Side-chain changes in a minibinder against a PemK/MazF family toxin

A tryptophan, set in a strand close to two arginines and a flanking loop, marked the site on the target, a type II toxin-antitoxin system PemK/MazF family toxin from Actinocatenispora. The binder was a helical protein of 89 residues. All structures and effects described here were computed from models of the interface, and none was measured.

Target sequence: MTIGVIPRVGQTVYLGAEASPQFRARPIQLLITSPPQPSTIDAAEHRAAAEARWLLLTGWELDPRGQRVLHRTVSARAAGISILPDRT

Starting binder: MSMVEKAYEFLELAKKVDEKIVKKVIDNAGLDPEIEKEIRSMVEMLRKNKVTVEDVKKEIKEMPEEYGHMMKGDLISLYSSLMEALAKQ

The predicted pose of the binder on its target:
Amino acid sequence: MTIGVIPRVGQTVYLGAEASPQFRARPIQLLITSPPQPSTIDAAEHRAAAEARWLLLTGWELDPRGQRVLHRTVSARAAGISILPDRT
Amino acid sequence: MSMVEKAYEFLELAKKVDEKIVKKVIDNAGLDPEIEKEIRSMVEMLRKNKVTVEDVKKEIKEMPEEYGHMMKGDLISLYSSLMEALAKQ
């Protein structure tokens, strides 16, 4: 499990309470399908993903068996994202 | 179009697109109930011309930081789903 590193396409992340209050009661796993982007409230704010406190993550939410159930975009604190190890 | 712009474009399209399509997209988005309720309220007020998209942008900017980020993420997801639904008409 790796914390505080920007996830890459093809990696699966765990998102719980430290990633967002959205996931406190129901943590999720997300298989990343697009490069993470900085999450900003203002459209005029531009920042590299490496510097952003919040990231927009796009990917497949996985069920407990690892099956893809919903393709979505969520916002998560960069410091609260846990990158799960590859199976291989 | 940037990810932030997609969130706000969802709101613009939700004013114009057939209300039944917008409802179906929201129904199928897997949103948390509280977020879903707020988005439906925003769309209803936009469609009734009680607020503008600029008013909604300001409201989102003024939310607590965490909630604003959550809302933006969900609006982006809805944008993608709406564009897919429109392409299938």

Each variant carried mutations in the binder and was compared with the baseline, the best design up to that point.

1. As a result of mutating serine 77 to leucine, much predicted affinity was lost. Ser77, in the binder's fifth helix, had hydrogen-bonded to the backbone of target Thr73, and the variant could not be placed reliably. Leucine lacks a hydroxyl and is bulkier, and either difference may have mattered.

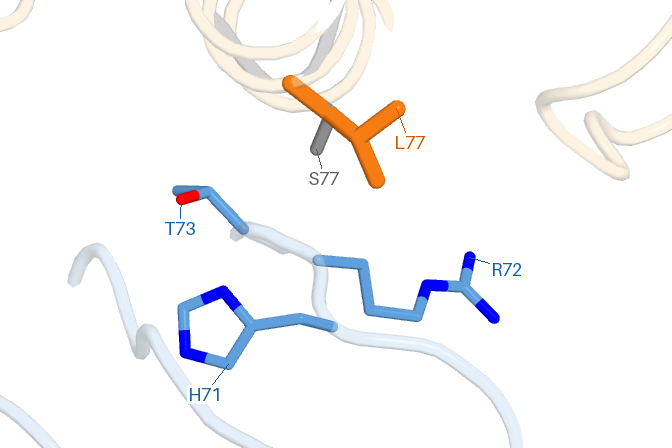
Serine 77 to leucine, overlaid on the baseline pose near target His71, Arg72 and Thr73, with the old side chain gray, the new orange and the target blue. These views use one predicted model apiece and draw its polar contacts as dashes; a bond that most other predictions lack is treated as absent in the text.

2. Methionine 3 to leucine with serine 77 to threonine was an affinity-enhancing change in the model, and became the baseline. Leu3, in the first helix, still lay against target Gln37 and Leu56 and added a backbone hydrogen bond to Gln37. Thr77 kept the bond to target Thr73 and also met target Arg72, consistent with a retained hydroxyl and an added methyl group. Either mutation could have supplied the gain.

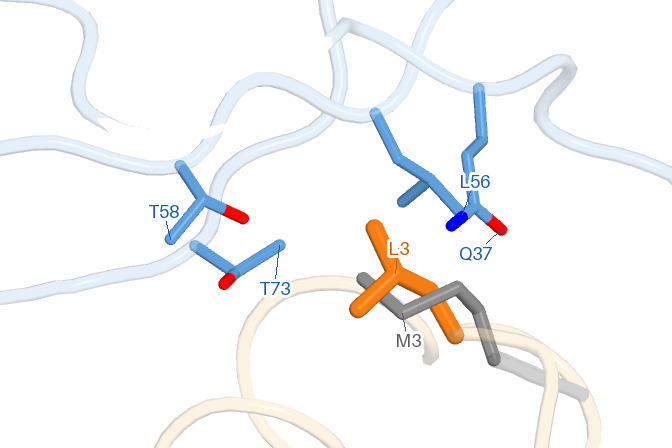
Methionine 3 to leucine beside target Gln37, Leu56, Thr58 and Thr73.

3. The leucine 3 to asparagine variant was predicted to bind far less tightly than the baseline. Asn3 still reached target Leu56 but lost Gln37, and a salt bridge from binder Lys61 to target Asp42 disappeared, although binder Lys72 gained contact with target Ser39. A polar amide probably suited this spot less well than a hydrocarbon side chain.

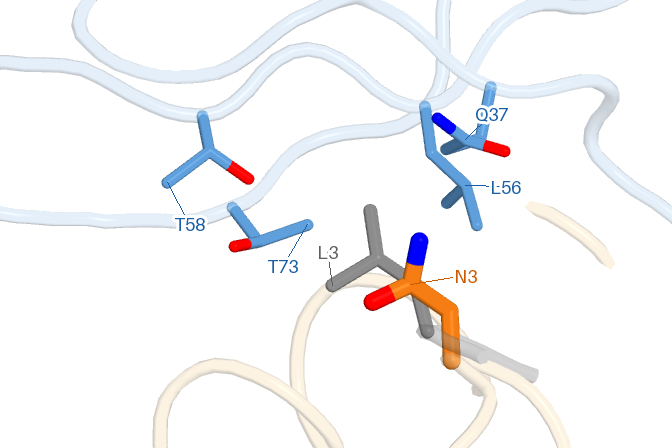
Leucine 3 to asparagine beside target Gln37, Leu56, Thr58 and Thr73.

4. Tyrosine 8 to phenylalanine, lysine 57 to arginine and lysine 72 to leucine were together predicted to enhance affinity, and were carried forward. Position 8 gave up its hydrogen bond to the backbone of target Ile41, and position 57 had no stable contact before or after. Position 72, in the fifth helix, exchanged a hydrogen bond to the backbone of target Thr40 for nonpolar contact with Ile41, while binder Glu65 settled against target Trp54. These gains may have outweighed the lost bonds, which included the Lys61 salt bridge.

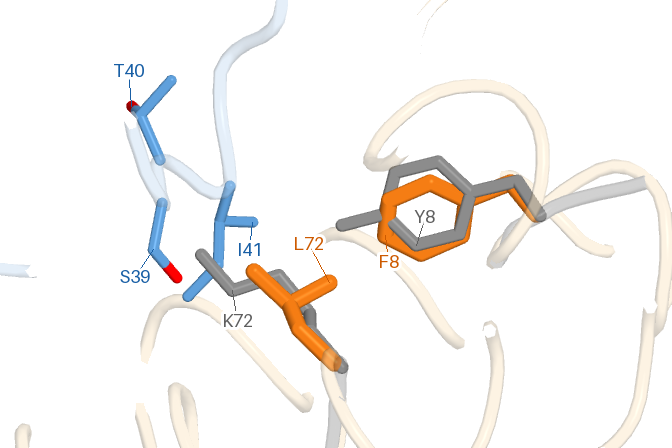
Lysine 72 to leucine and tyrosine 8 to phenylalanine near target Ser39, Thr40 and Ile41.

5. With serine 2 to asparagine, methionine 70 to phenylalanine and aspartate 74 to leucine, predicted binding suffered greatly. Position 2 still grazed target Gln37, and Phe70 lay against target Gln22 as methionine had. Leu74 lost the aspartate's faint contacts with target Gln22 and Thr73, and binder Thr77 parted from target Arg72. Such small changes did not explain so large a loss.

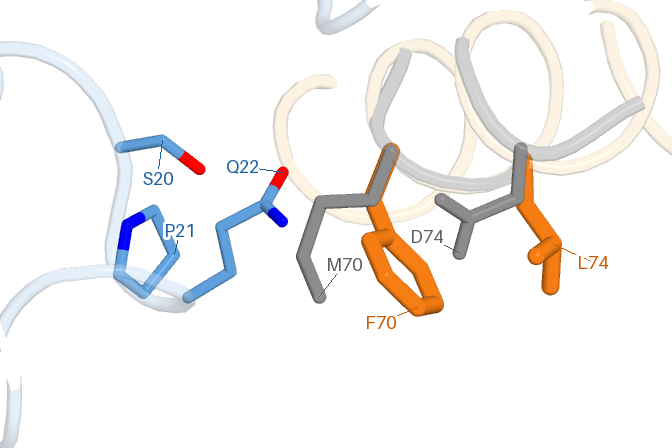
Methionine 70 to phenylalanine and aspartate 74 to leucine near target Ser20, Pro21 and Gln22.

6. The expected effect of phenylalanine 8 to tyrosine, arginine 57 to asparagine and leucine 72 to aspartate was strongly detrimental. Positions 8 and 57 remained without stable contacts. Asp72 left target Ile41 and hydrogen-bonded to target Thr40, and the binder shifted, forming new hydrogen bonds elsewhere but pulling Leu3 away from target Gln37 and Leu56. The added polar bonds apparently could not repay the lost nonpolar contacts.

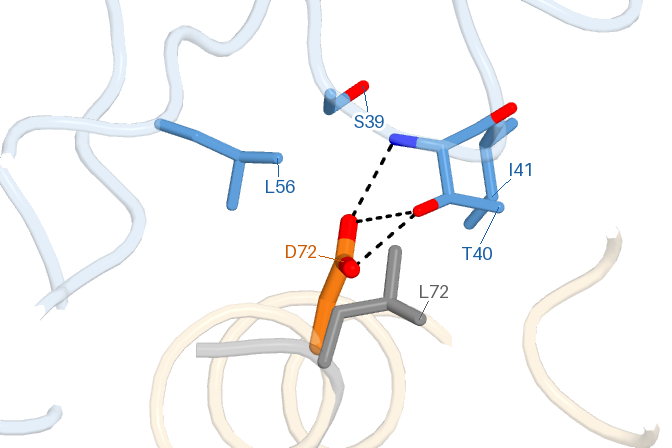
Leucine 72 to aspartate among target Ser39, Thr40, Ile41 and Leu56.

7. On mutating histidine 69 to leucine and methionine 70 to leucine, computed affinity fell sharply. In the fifth helix, His69 had hydrogen-bonded to target Ser39 and rested against target Trp54, while Met70 had met target Gln22. The model found no dependable arrangement for the variant. Losing a ring that offered both a flat face and a polar nitrogen was a plausible cause, though not an isolated one.

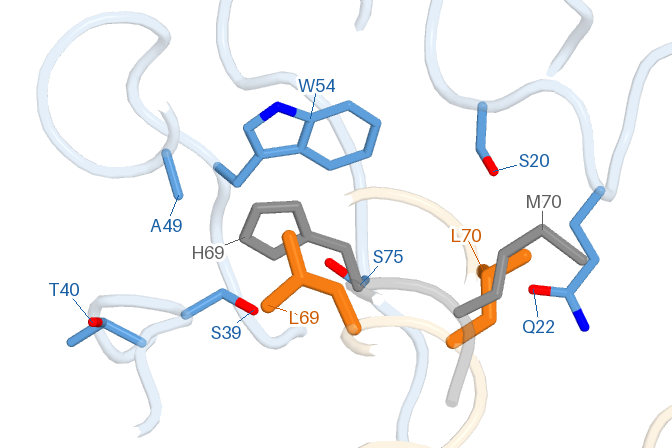
Histidine 69 and methionine 70, each to leucine, near target Gln22, Ser39 and Trp54.

8. Glutamate 66 to lysine with isoleucine 76 to valine was a strongly affinity-reducing change in the model. Lys66 kept contact with target Pro21 and Trp54, but the glutamate's salt bridge to target Arg77 gave way to neighbouring positive charges, which would be expected to repel. The shorter Val76 retained target Thr73 and lost target Leu56.

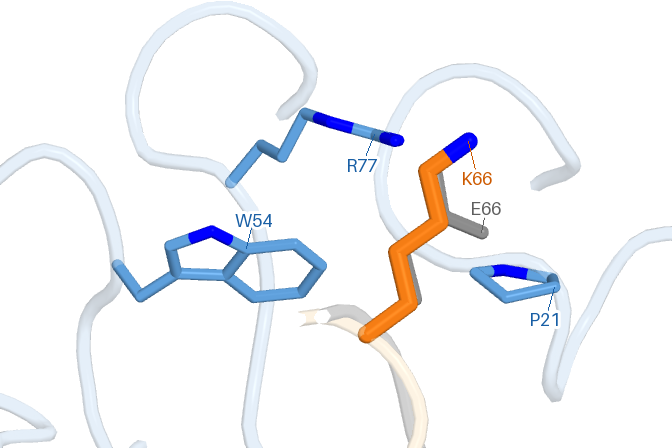
Glutamate 66 to lysine beside target Pro21, Trp54 and Arg77.

9. The variant combining arginine 57 to leucine and histidine 69 to methionine was predicted to bind much less tightly. Leu57 gained contact with target Ile41, and further nonpolar contacts appeared elsewhere. Met69 still lay against target Ser39 and Trp54 but made no hydrogen bond to the serine, suggesting that filling this space was not enough.

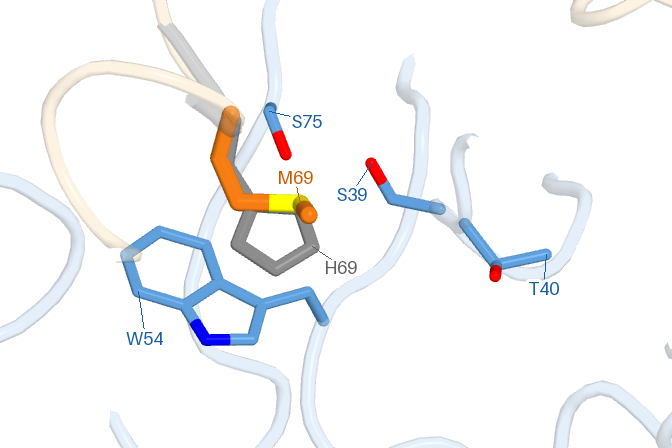
Histidine 69 to methionine among target Ser39, Thr40, Trp54 and Ser75.

10. Serine 2 to glutamine, glutamate 66 to isoleucine and methionine 70 to tryptophan were predicted to reduce affinity. Position 2 stayed marginal, Trp70 reached target Pro21 as well as Gln22, and binder Lys61 regained its salt bridge. Ile66 kept target Pro21 and Trp54 but lost Arg77, so the missing charge pair was again a likely contributor.

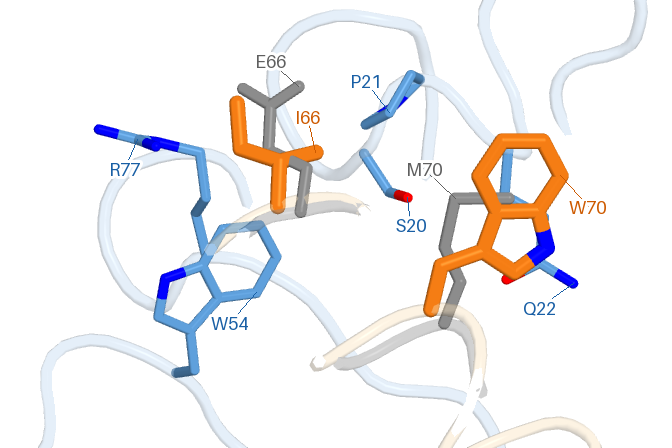
Glutamate 66 to isoleucine and methionine 70 to tryptophan near target Pro21, Gln22, Trp54 and Arg77.

11. With arginine 57 to histidine, isoleucine 60 to phenylalanine and glutamate 65 to lysine, modelled binding suffered. In the fourth helix, His57 brushed target Ile41 and Phe60 met it more fully than isoleucine had, while binder Lys61 lost it. Lys65 gave up the glutamate's hydrogen bond and close contact with target Trp54, only skimming target Glu45. Lysine cannot accept a hydrogen bond from an indole, which may account for the decline.

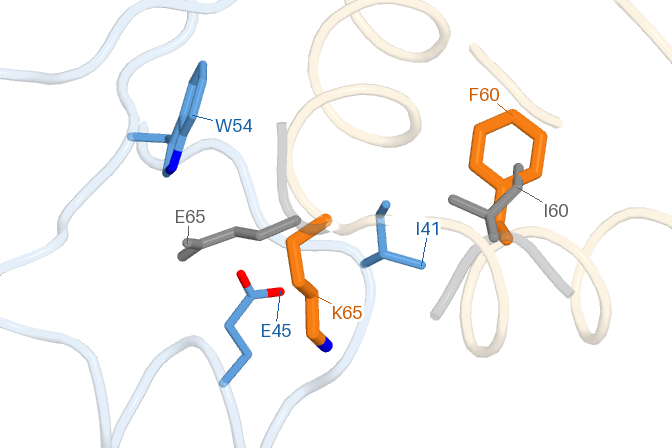
Glutamate 65 to lysine and isoleucine 60 to phenylalanine near target Ile41, Glu45 and Trp54.

12. The expected effect of serine 2 to histidine, valine 4 to histidine and leucine 72 to valine was detrimental. Both histidines stayed at the fringe of the interface, like the residues they replaced. Val72 only brushed target Ile41 and Leu56, and was perhaps too short to cover Ile41 as leucine had. The return of the binder's Lys61 salt bridge did not compensate.

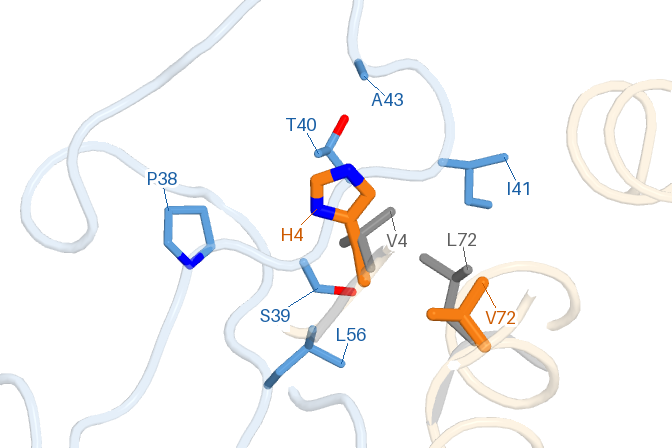
Valine 4 to histidine and leucine 72 to valine near target Thr40, Ile41, Ala43 and Leu56.

13. As a result of glutamate 65 to tyrosine, glutamate 66 to isoleucine and glycine 73 to glutamate, predicted affinity dropped steeply. No trustworthy complex emerged. The variant removed the carboxylates that had bonded to target Trp54 and Arg77. It also put a charged side chain where glycine had lain near target Leu56 and Thr73 to Ser75, possibly crowding those strands.

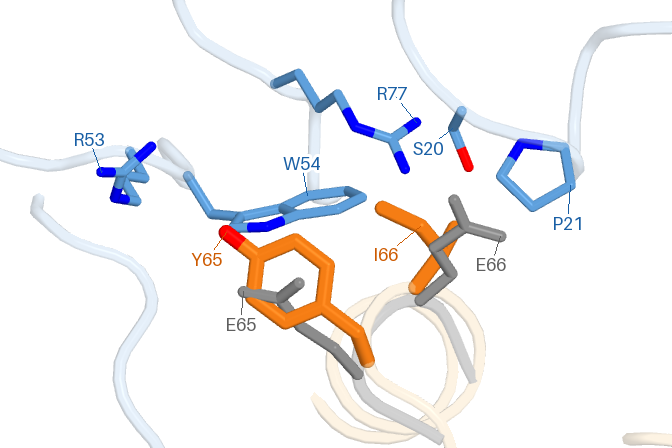
Glutamate 65 to tyrosine and glutamate 66 to isoleucine, overlaid on the baseline pose near target Arg53, Trp54 and Arg77.

14. Isoleucine 76 to valine, made alone, was an affinity-enhancing change in the model and entered the baseline. Val76, in the fifth helix, kept target Thr73 and lost target Leu56, so the contacts did not explain the gain. The result did point to the charge reversal at position 66 as the source of the loss in variant 8.

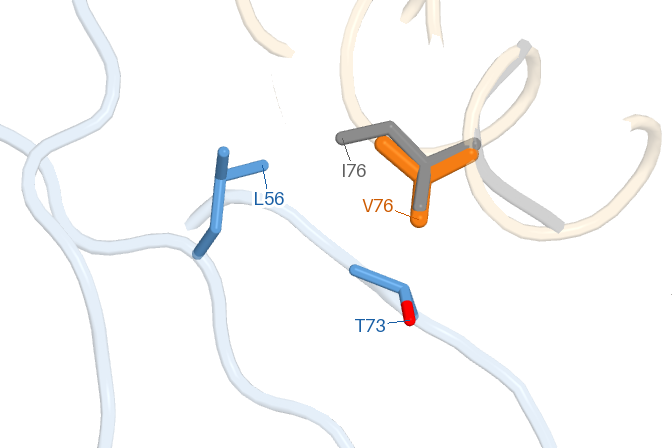
Isoleucine 76 to valine beside target Leu56 and Thr73.

15. The variant with isoleucine 60 to tyrosine, histidine 69 to phenylalanine and methionine 70 to asparagine was predicted to bind far less tightly. The old residues had met target Ile41, Ser39 with Trp54, and Gln22, respectively, whereas the variant's placement was uncertain. Phenylalanine preserved a ring at position 69 but could not form histidine's hydrogen bond, one of several possible causes.

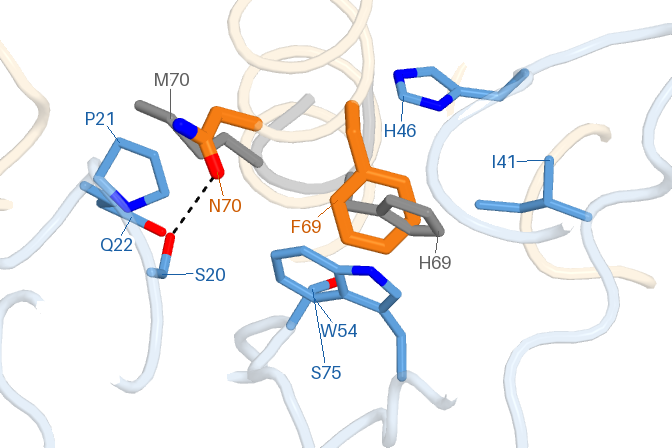
Histidine 69 to phenylalanine and methionine 70 to asparagine near target Pro21, Gln22 and Trp54.

16. Valine 4 to leucine and methionine 70 to lysine were predicted to reduce affinity severely. Val4 had only skirted target Pro38, Thr40 and Leu56, while Met70 had rested against target Gln22. The variant had no reliable binding geometry, so extra bulk at position 4 and a new charge at position 70 both remained possible explanations.

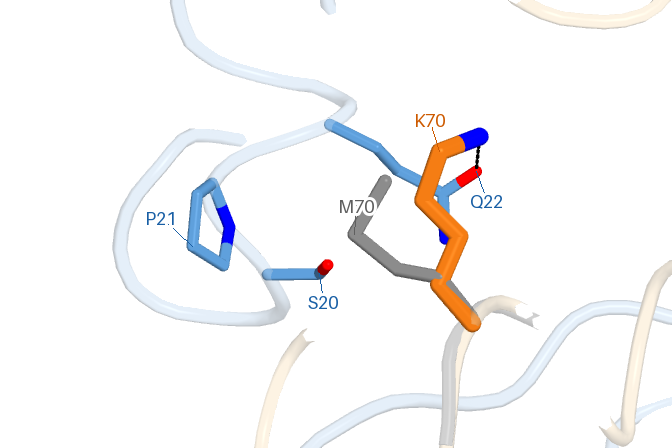
Methionine 70 to lysine near target Ser20, Pro21 and Gln22.

17. With isoleucine 21 to leucine and valine 43 to isoleucine, predicted binding was essentially unaffected, and the baseline was retained. These conservative mutations, in the second and third helices, had no lasting contact with the target before or after. A new hydrogen bond from binder Arg57 to the backbone of target Ile41 brought no evident benefit.

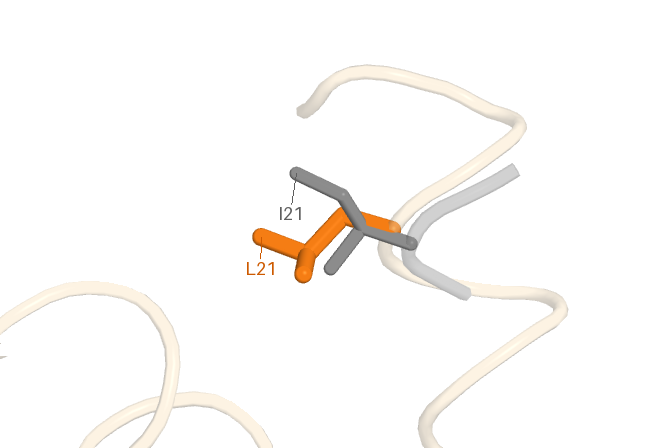
Isoleucine 21 to leucine, with no target residue near enough to be drawn.

The best design overall was variant 14, which carried Leu3, Phe8, Arg57, Leu72, Val76 and Thr77. Its interface was modelled with confidence, and its predicted binding was far better than that of the starting binder.

Final binder: MSLVEKAFEFLELAKKVDEKIVKKVIDNAGLDPEIEKEIRSMVEMLRKNKVTVEDVRKEIKEMPEEYGHMMLGDLVTLYSSLMEALAKQ

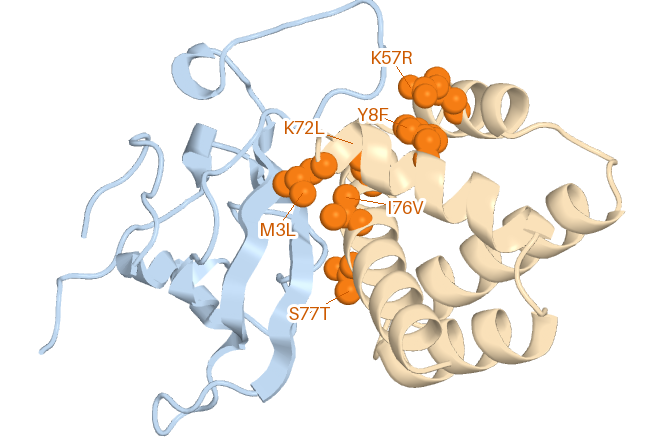
The final complex, with the target pale blue, the binder pale orange and side chains differing from the start as orange spheres.

The predictions favored a polar core on the binder's fifth helix, arranged around target Trp54. Glu65 hydrogen-bonded to the tryptophan and paired with target Arg53, Glu66 paired with target Arg77, and His69 lay against the tryptophan while bonding to target Ser39. Every variant that replaced one of these, or Met70 beside target Gln22, fared worse, although none of these positions was mutated alone.

Around that core, the predictions favored modest aliphatic side chains: leucine at 3 against target Gln37 and Leu56, leucine at 72 against target Ile41, which binder Ile60 and Lys61 also met, and valine at 76 against target Thr73. Position 77 was best served by a small hydroxyl-bearing residue able to bond to the backbone of target Thr73. They disfavored positive charge at 65 or 66, nonpolar replacements for His69, asparagine at 3, leucine at 77 and, less certainly, aspartate or valine at 72.